Side-chain changes at the interface between a nanobody and an HMA domain-containing protein

The starting design is a nanobody of 118 residues that finds no well-defined position on its target, an HMA domain-containing protein from Flavobacteriaceae. All structures described here are computed models, and the outcomes are predictions drawn from them rather than measurements.

The target sequence, which may be one domain of the protein: MISPFYHNRKRNIRIHILKTNINSKVAINTIKLLFKSHPGIIKWSVDLEDVDKVLRVETNQTLDKNDIIEQVSAKGIYCEELV

The starting nanobody: EVQLQASGGGLVQPGGSLRLSCAASGITFPLNLSSWYRQAPGKQREVVATIDEDGDTVYQDSVEGRFTISRDMAKNTVYLQMNSLKPEDTAVYFCNALTLRGRPGNYWGQGTQVTVSS

Residues are numbered sequentially along each chain, not by an antibody scheme. Each trial alters the running best, initially the starting design, and is compared with it.

The first trial makes three changes in the binder's CDR3 loop, T99H, L100N and P104L, where the uncertain placement leaves the old contacts unknown. The variant ranks higher and becomes the running best. Asn100 lies against target His38 and Gln71, hydrogen bonding to both (to His38 through the backbone), and Leu104 rests on target Glu70 and Gln71, while His99 has no consistent partner. The new contacts plausibly anchor the loop, though no single change can be credited.

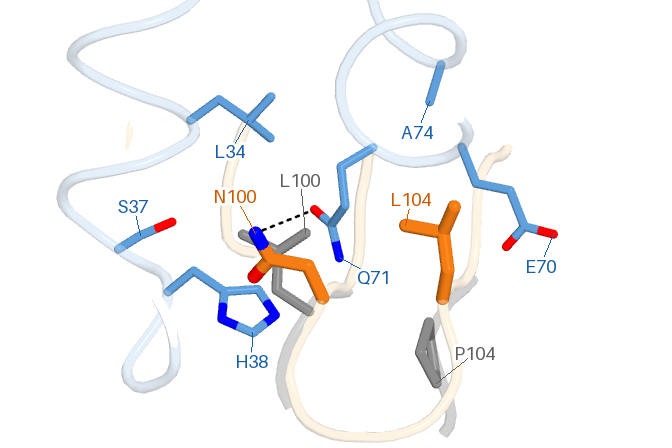
L100N and P104L near target His38, Glu70 and Gln71, with old side chains in gray, new ones in orange and target residues in blue. Only one of the repeated predictions is pictured each time, with dashes for its possible hydrogen bonds; the text counts only contacts that most of the models share.

Next, S34M replaces a CDR1 serine that makes no lasting contact with the target. The change is predicted to be helpful and is carried forward. Met34 also stays off the target, and binder Asn100 loses its hydrogen bond to target Gln71, so the contacts do not explain the gain.

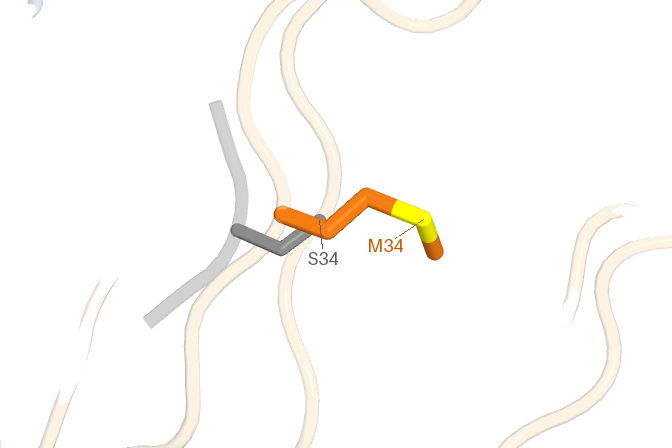
S34M, with no target residue close enough to be drawn.

N100P alters the CDR3 asparagine that leans on target His38. This design ranks far lower. Pro100 has no stable contact, and binder Leu104 comes away from target Glu70 and Gln71, suggesting that proline's constrained backbone reshapes the loop beyond its own position.

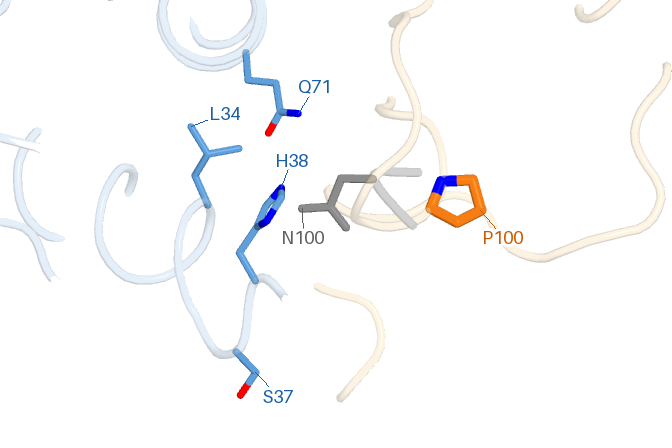
N100P beside target Leu34, Ser37, His38 and Gln71.

In CDR2, D52F puts phenylalanine in place of an aspartate that forms a salt bridge with target Lys36. A much weaker binder is expected, and the nanobody can no longer be placed reliably. A bulky, uncharged ring probably cannot stand in for a carboxylate beside the positive lysine.

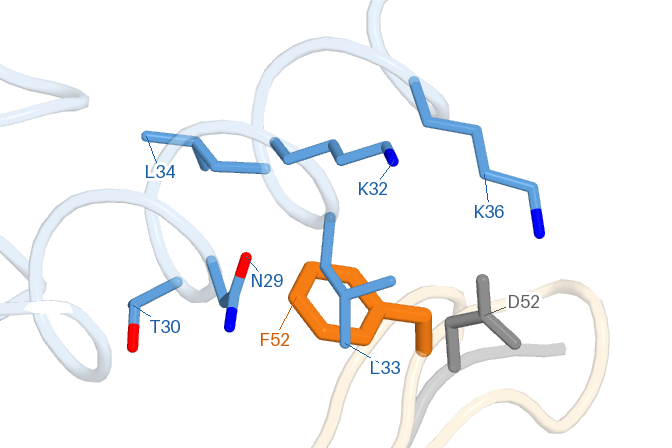
D52F laid onto the earlier design's pose, near target Leu33 and Lys36.

The following trial pairs L33V with D54E. Binder Leu33, in CDR1, sits against target Leu33 and Leu34, while binder Asp54 forms a salt bridge with target Lys36. The pair is predicted to be very harmful. Glu54 keeps the bridge, but Val33 only grazes target Leu33, Leu34 and Lys75. Valine may be too short to fill this hydrophobic contact, although its effect is not isolated.

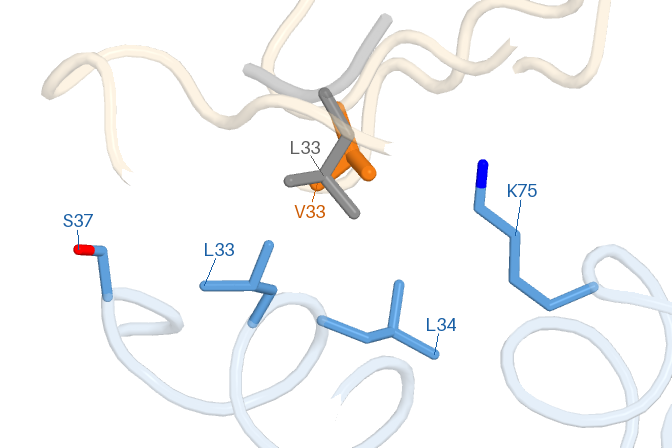
L33V facing target Leu33, Leu34, Ser37 and Lys75.

N100S exchanges the asparagine against target His38 for serine. The change is predicted to be harmless but no improvement, so Asn100 stays. Ser100 makes a backbone hydrogen bond to target His38, which suggests that a smaller polar residue can preserve the local arrangement of the loop.

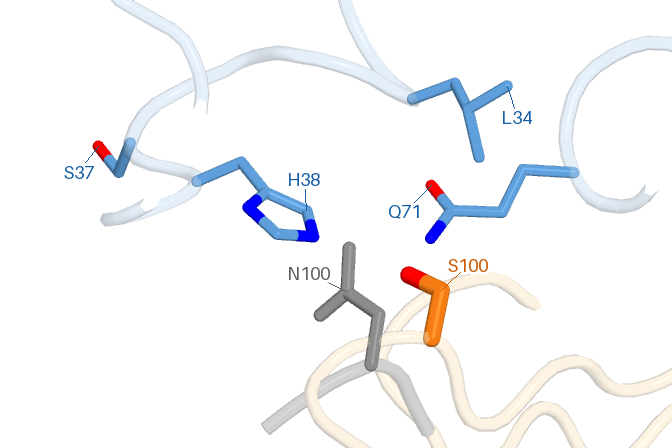
N100S beside target Leu34, Ser37, His38 and Gln71.

N32T, L33E and D52Q are then made together. Binder Asn32 has no regular partner, binder Leu33 meets target Leu33 and Leu34, and Asp52 pairs with target Lys36. The variant ranks far lower and has no dependable placement. Putting a charge against leucines and neutralizing a partner of the lysine are both plausible causes.

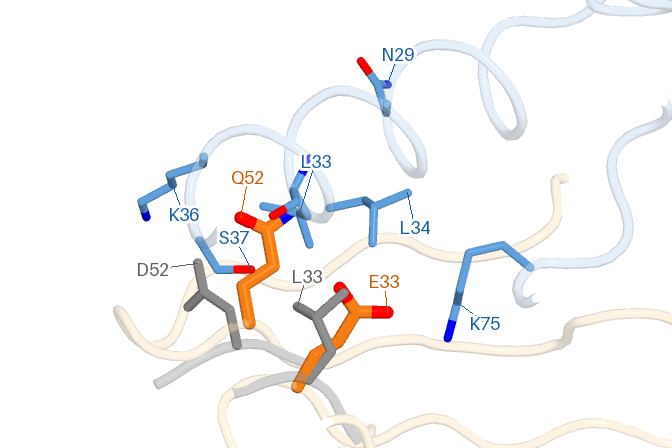
L33E and D52Q laid onto the earlier design's pose, near target Leu33, Leu34 and Lys36.

Back in CDR3, N100I and L104D replace the asparagine on target His38 and the leucine on target Glu70 and Gln71. The result is expected to be a weaker binder. Ile100 contacts target Ser37, His38 and Gln71, with a backbone hydrogen bond to the glutamine, but Asp104 holds on to nothing. Repulsion from target Glu70 and the loss of leucine's nonpolar surface may outweigh whatever isoleucine adds.

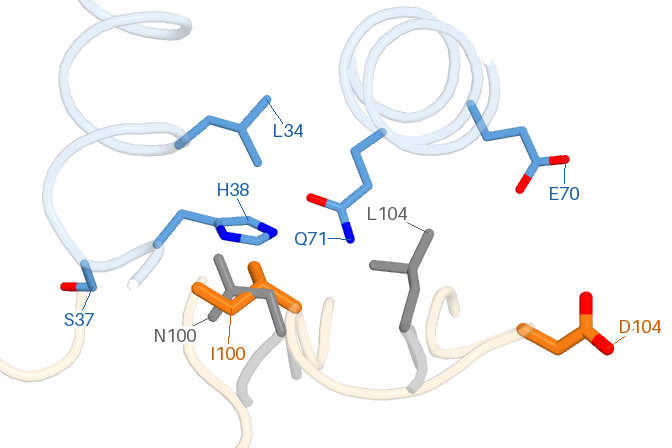
N100I and L104D near target Ser37, His38, Glu70 and Gln71.

Another trial combines D52I, D54Q and L98Y. Both aspartates form salt bridges with target Lys36, and Leu98 in CDR3 brushes target Leu34 and Ala74. Together the changes are predicted to be very harmful, and no clear binding position emerges. Loss of negative charge near the lysine would agree with D52F, though the tyrosine may also contribute.

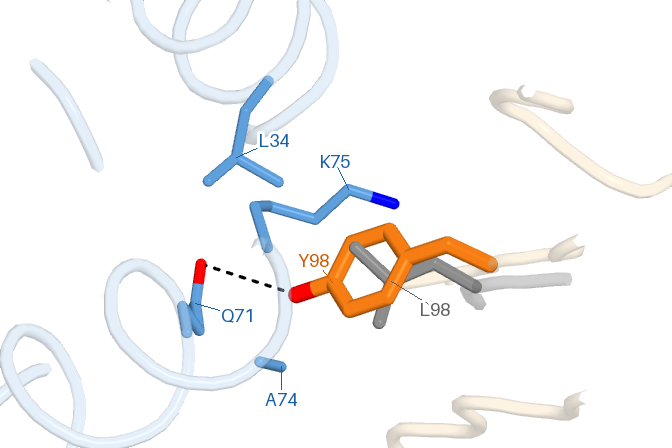
L98Y among target Leu34, Gln71, Ala74 and Lys75.

L33M, T50Y and N96D span all three CDRs. Binder Leu33 rests on target Leu33 and Leu34, Thr50 just reaches target Leu33, and Asn96 hydrogen bonds to target Lys75. The design ranks far lower, with its placement unresolved. Crowding around the target leucines is one possibility; in any case, offering Lys75 an acidic partner does not rescue the combination.

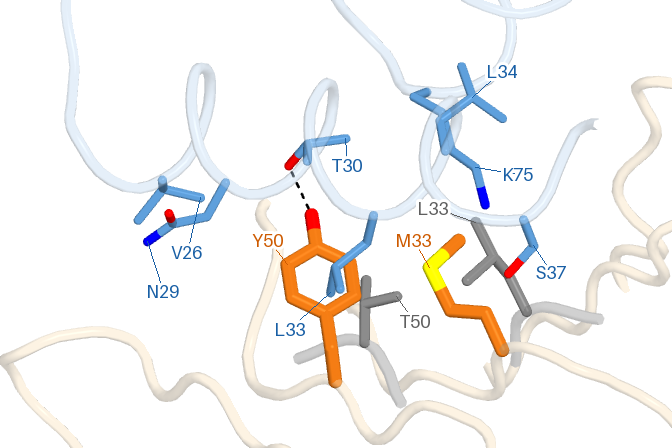
L33M and T50Y near target Thr30, Leu33 and Leu34.

L104P restores the original proline where leucine lies along target Glu70 and Gln71. The reversion is expected to give a much weaker binder. Pro104 retains only a faint contact with target Gln71. This isolates the value of Leu104, which probably covers the nonpolar stems of these polar side chains while leaving the loop less constrained.

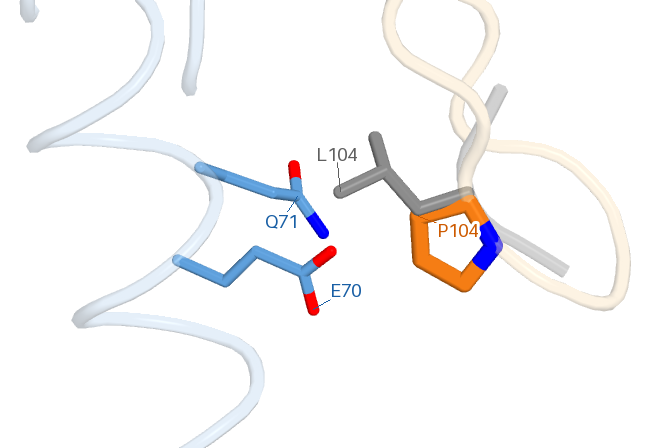
L104P next to target Glu70 and Gln71.

N96Y changes only the CDR3 asparagine that hydrogen bonds to target Lys75. It is predicted to be very harmful, and the complex loses its defined arrangement. The site seems to suit a compact, neutral hydrogen-bond acceptor, with little room for an aromatic ring.

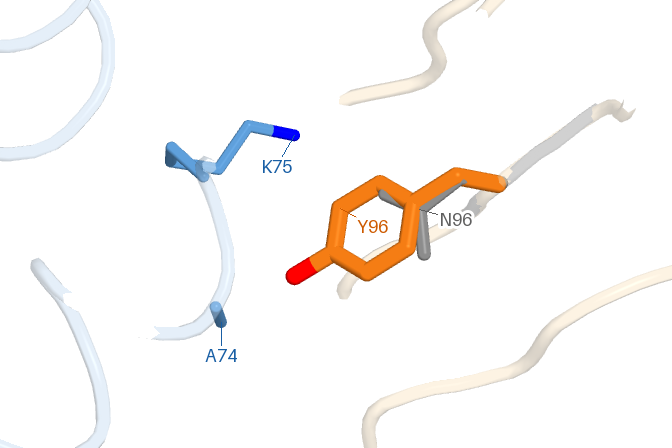
N96Y laid onto the earlier design's pose, beside target Ala74 and Lys75.

Further along CDR3, N106M replaces an asparagine in light contact with target Ala74. The variant ranks far lower. Met106 settles against target Glu70 and Ala74, and framework Tyr37 gains a hydrogen bond to the backbone of that alanine, but binder Leu104 loses its contact with Glu70. Methionine may be displacing a more useful neighbor, so added contacts need not mean a better design.

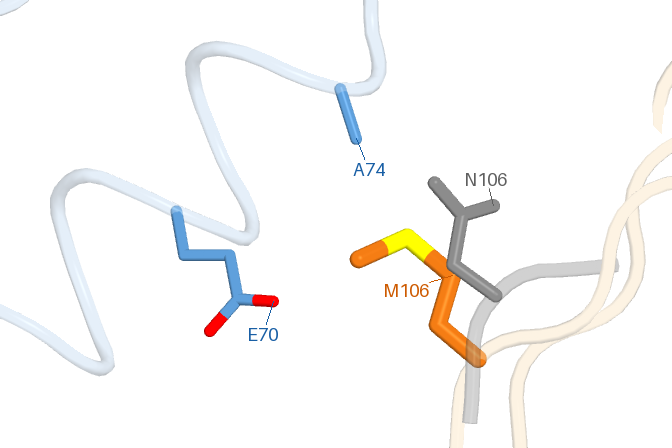
N106M next to target Glu70 and Ala74.

D56V and L98I alter a CDR2 aspartate bridged to target Lys36 and the leucine that skims target Leu34 and Ala74. The combination is predicted to be harmful. Binder Val56 and Asp52 now touch target Leu33, Ile98 meets target Lys75, and binder Asp61 gains a salt bridge with target Lys25. These additions may not repay the lost bridge to Lys36, though isoleucine could carry its own cost.

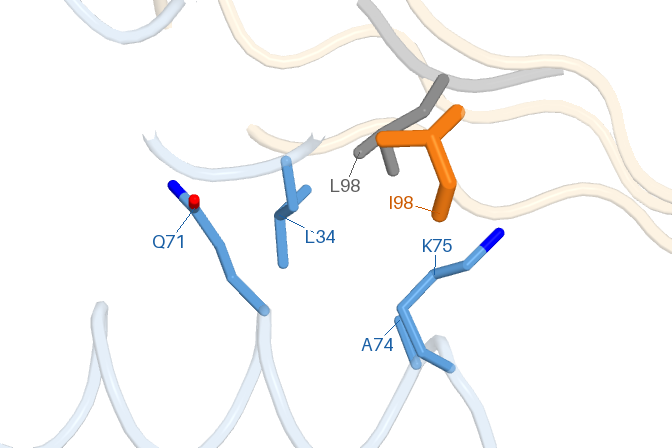
L98I among target Leu34, Gln71, Ala74 and Lys75.

L98F and L104V act on two CDR3 leucines, the first marginally touching target Leu34 and Ala74, the second lying on target Glu70 and Gln71. The design ranks about level with the running best and is not adopted. Phe98 fits against target Leu34, Gln71 and Ala74, Val104 keeps the leucine's partners, and binder Asn100 regains its hydrogen bond to Gln71. Both hydrophobic replacements may be tolerated, or a gain at one may offset a loss at the other.

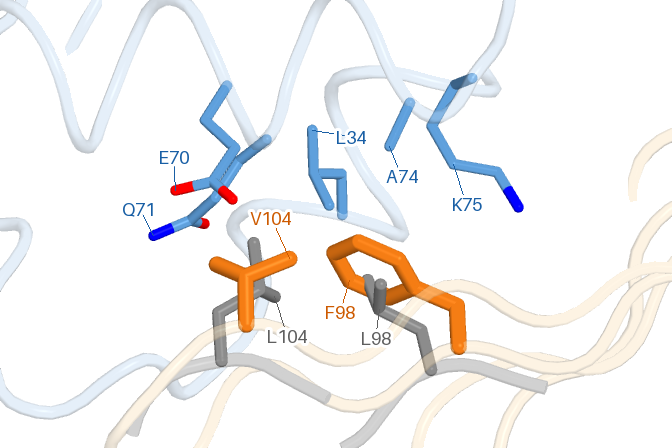
L98F and L104V near target Leu34, Glu70, Gln71 and Ala74.

V58P changes a CDR2 valine nestled against Val26, Asn29 and Leu33 on a target helix. A weaker binder is expected. Pro58 keeps the latter two contacts but loses Val26, while binder Asp52 and Asp56 reach target Leu33 and Asp61 pairs with target Lys25. Reduced coverage of the helix, perhaps with backbone strain, is the likely cost.

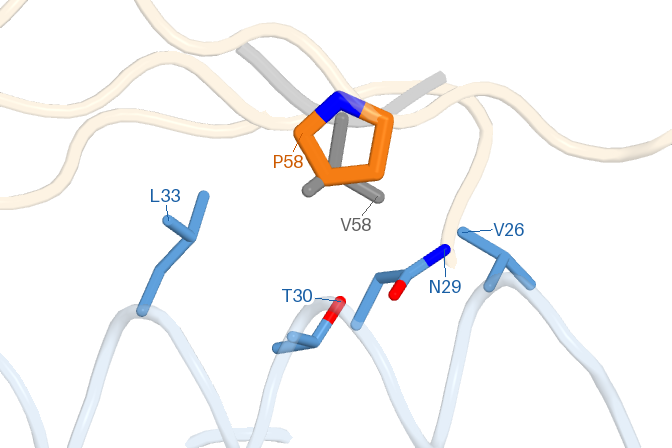
V58P facing target Val26, Asn29, Thr30 and Leu33.

E53D, H99G and N100V come as a group, in which only Asn100 has a persistent partner, target His38. The variant ranks far lower. Asp53 and Gly99 stay out of contact and Val100 scarcely reaches His38, although binder Thr50 closes onto target Leu33. A branched hydrophobic residue may suit position 100 poorly, and glycine may loosen the loop, but the effects cannot be separated.

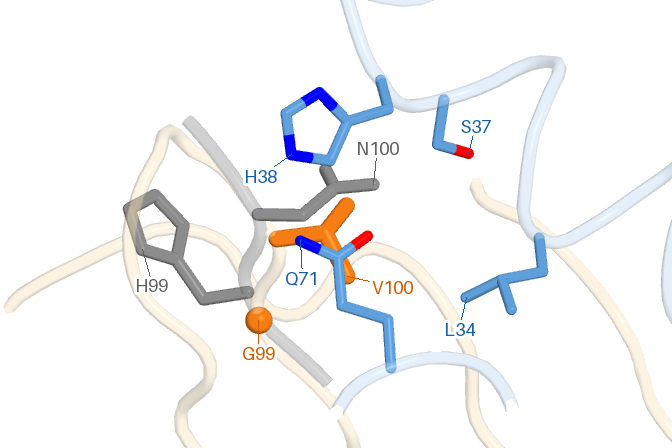
N100V and H99G near target Leu34, Ser37, His38 and Gln71.

V58G substitutes glycine for the valine on target Val26, Asn29 and Leu33. This is predicted to be very harmful. Gly58 makes only glancing contact with Asn29 and Leu33 of the target, and binder Thr50 moves against that leucine. The larger penalty than with proline fits a need for nonpolar bulk, which proline partly supplies and glycine lacks.

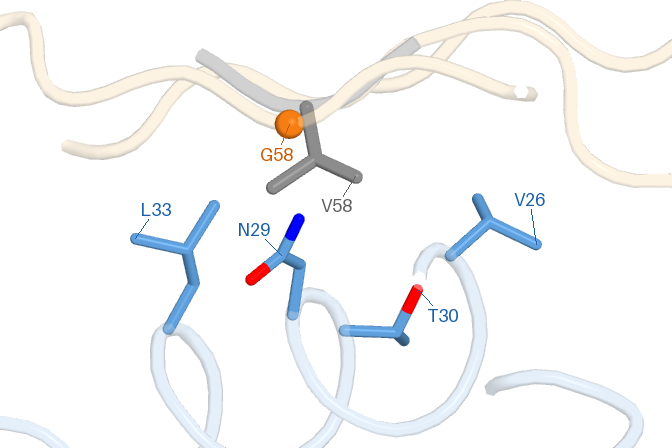
V58G facing target Val26, Asn29, Thr30 and Leu33.

P30I in CDR1 and E53T in CDR2 replace residues with no sustained target contact. The variant is expected to be a stronger binder and becomes the running best. Neither Ile30 nor Thr53 engages the target, so direct contacts offer no explanation; an effect on the shape of the loops is possible.

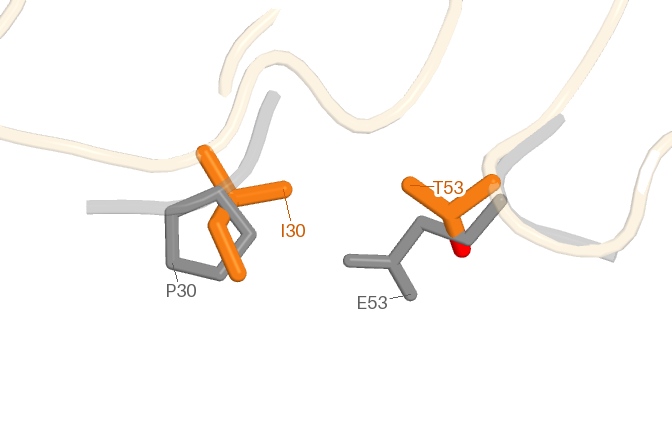
P30I and E53T, with no target residue close enough to be drawn.

The best design overall carries P30I, S34M, E53T, T99H, L100N and P104L. It ranks far higher than the start and has a confidently predicted interface.

Its sequence: EVQLQASGGGLVQPGGSLRLSCAASGITFILNLMSWYRQAPGKQREVVATIDTDGDTVYQDSVEGRFTISRDMAKNTVYLQMNSLKPEDTAVYFCNALHNRGRLGNYWGQGTQVTVSS

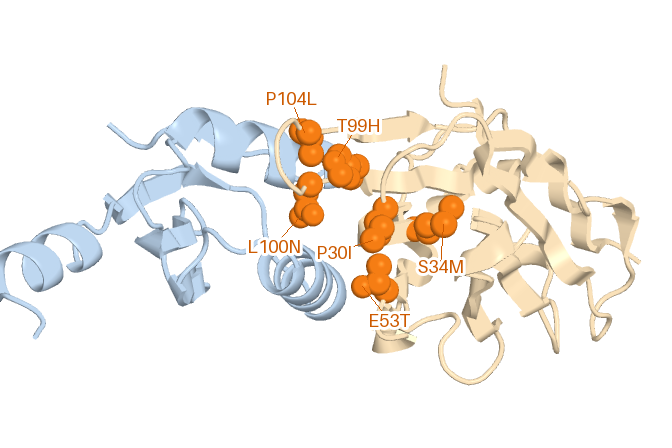
The whole final complex, with the target pale blue, the binder pale orange and side chains that differ from the start as orange spheres.

On this largely helical site, the predictions favor a hydrophobic center bordered by polar partners. Binder Leu33 covers target Leu33, Leu34 and Lys75, Thr50 adjoins target Leu33, and Val58 supplies aliphatic bulk against target Val26, Asn29 and Leu33. Target Lys36 calls for acidic side chains at binder positions 52, 54 and 56, with the clearest evidence at 52. Target Lys75 is met by hydrogen bonds from the compact Ser35 and Asn96 and, at its backbone, from framework Tyr37.

In CDR3, the predictions favor asparagine or serine at position 100, beside target His38, and an aliphatic residue such as leucine at 104, over target Glu70 and Gln71. Binder Arg101 on target Pro39 and binder Asn106 on target Ala74 complete the interface. The changes to avoid are proline at binder positions 58, 100 or 104, glycine at 58, aromatic rings at 52 or 96, and methionine at 106. Replacing binder Leu33 or placing an acid at 104 also looks unfavorable, though only combined changes support this. Positions without steady contact still deserve attention, since the predictions reward Met34 and the pairing of Ile30 with Thr53.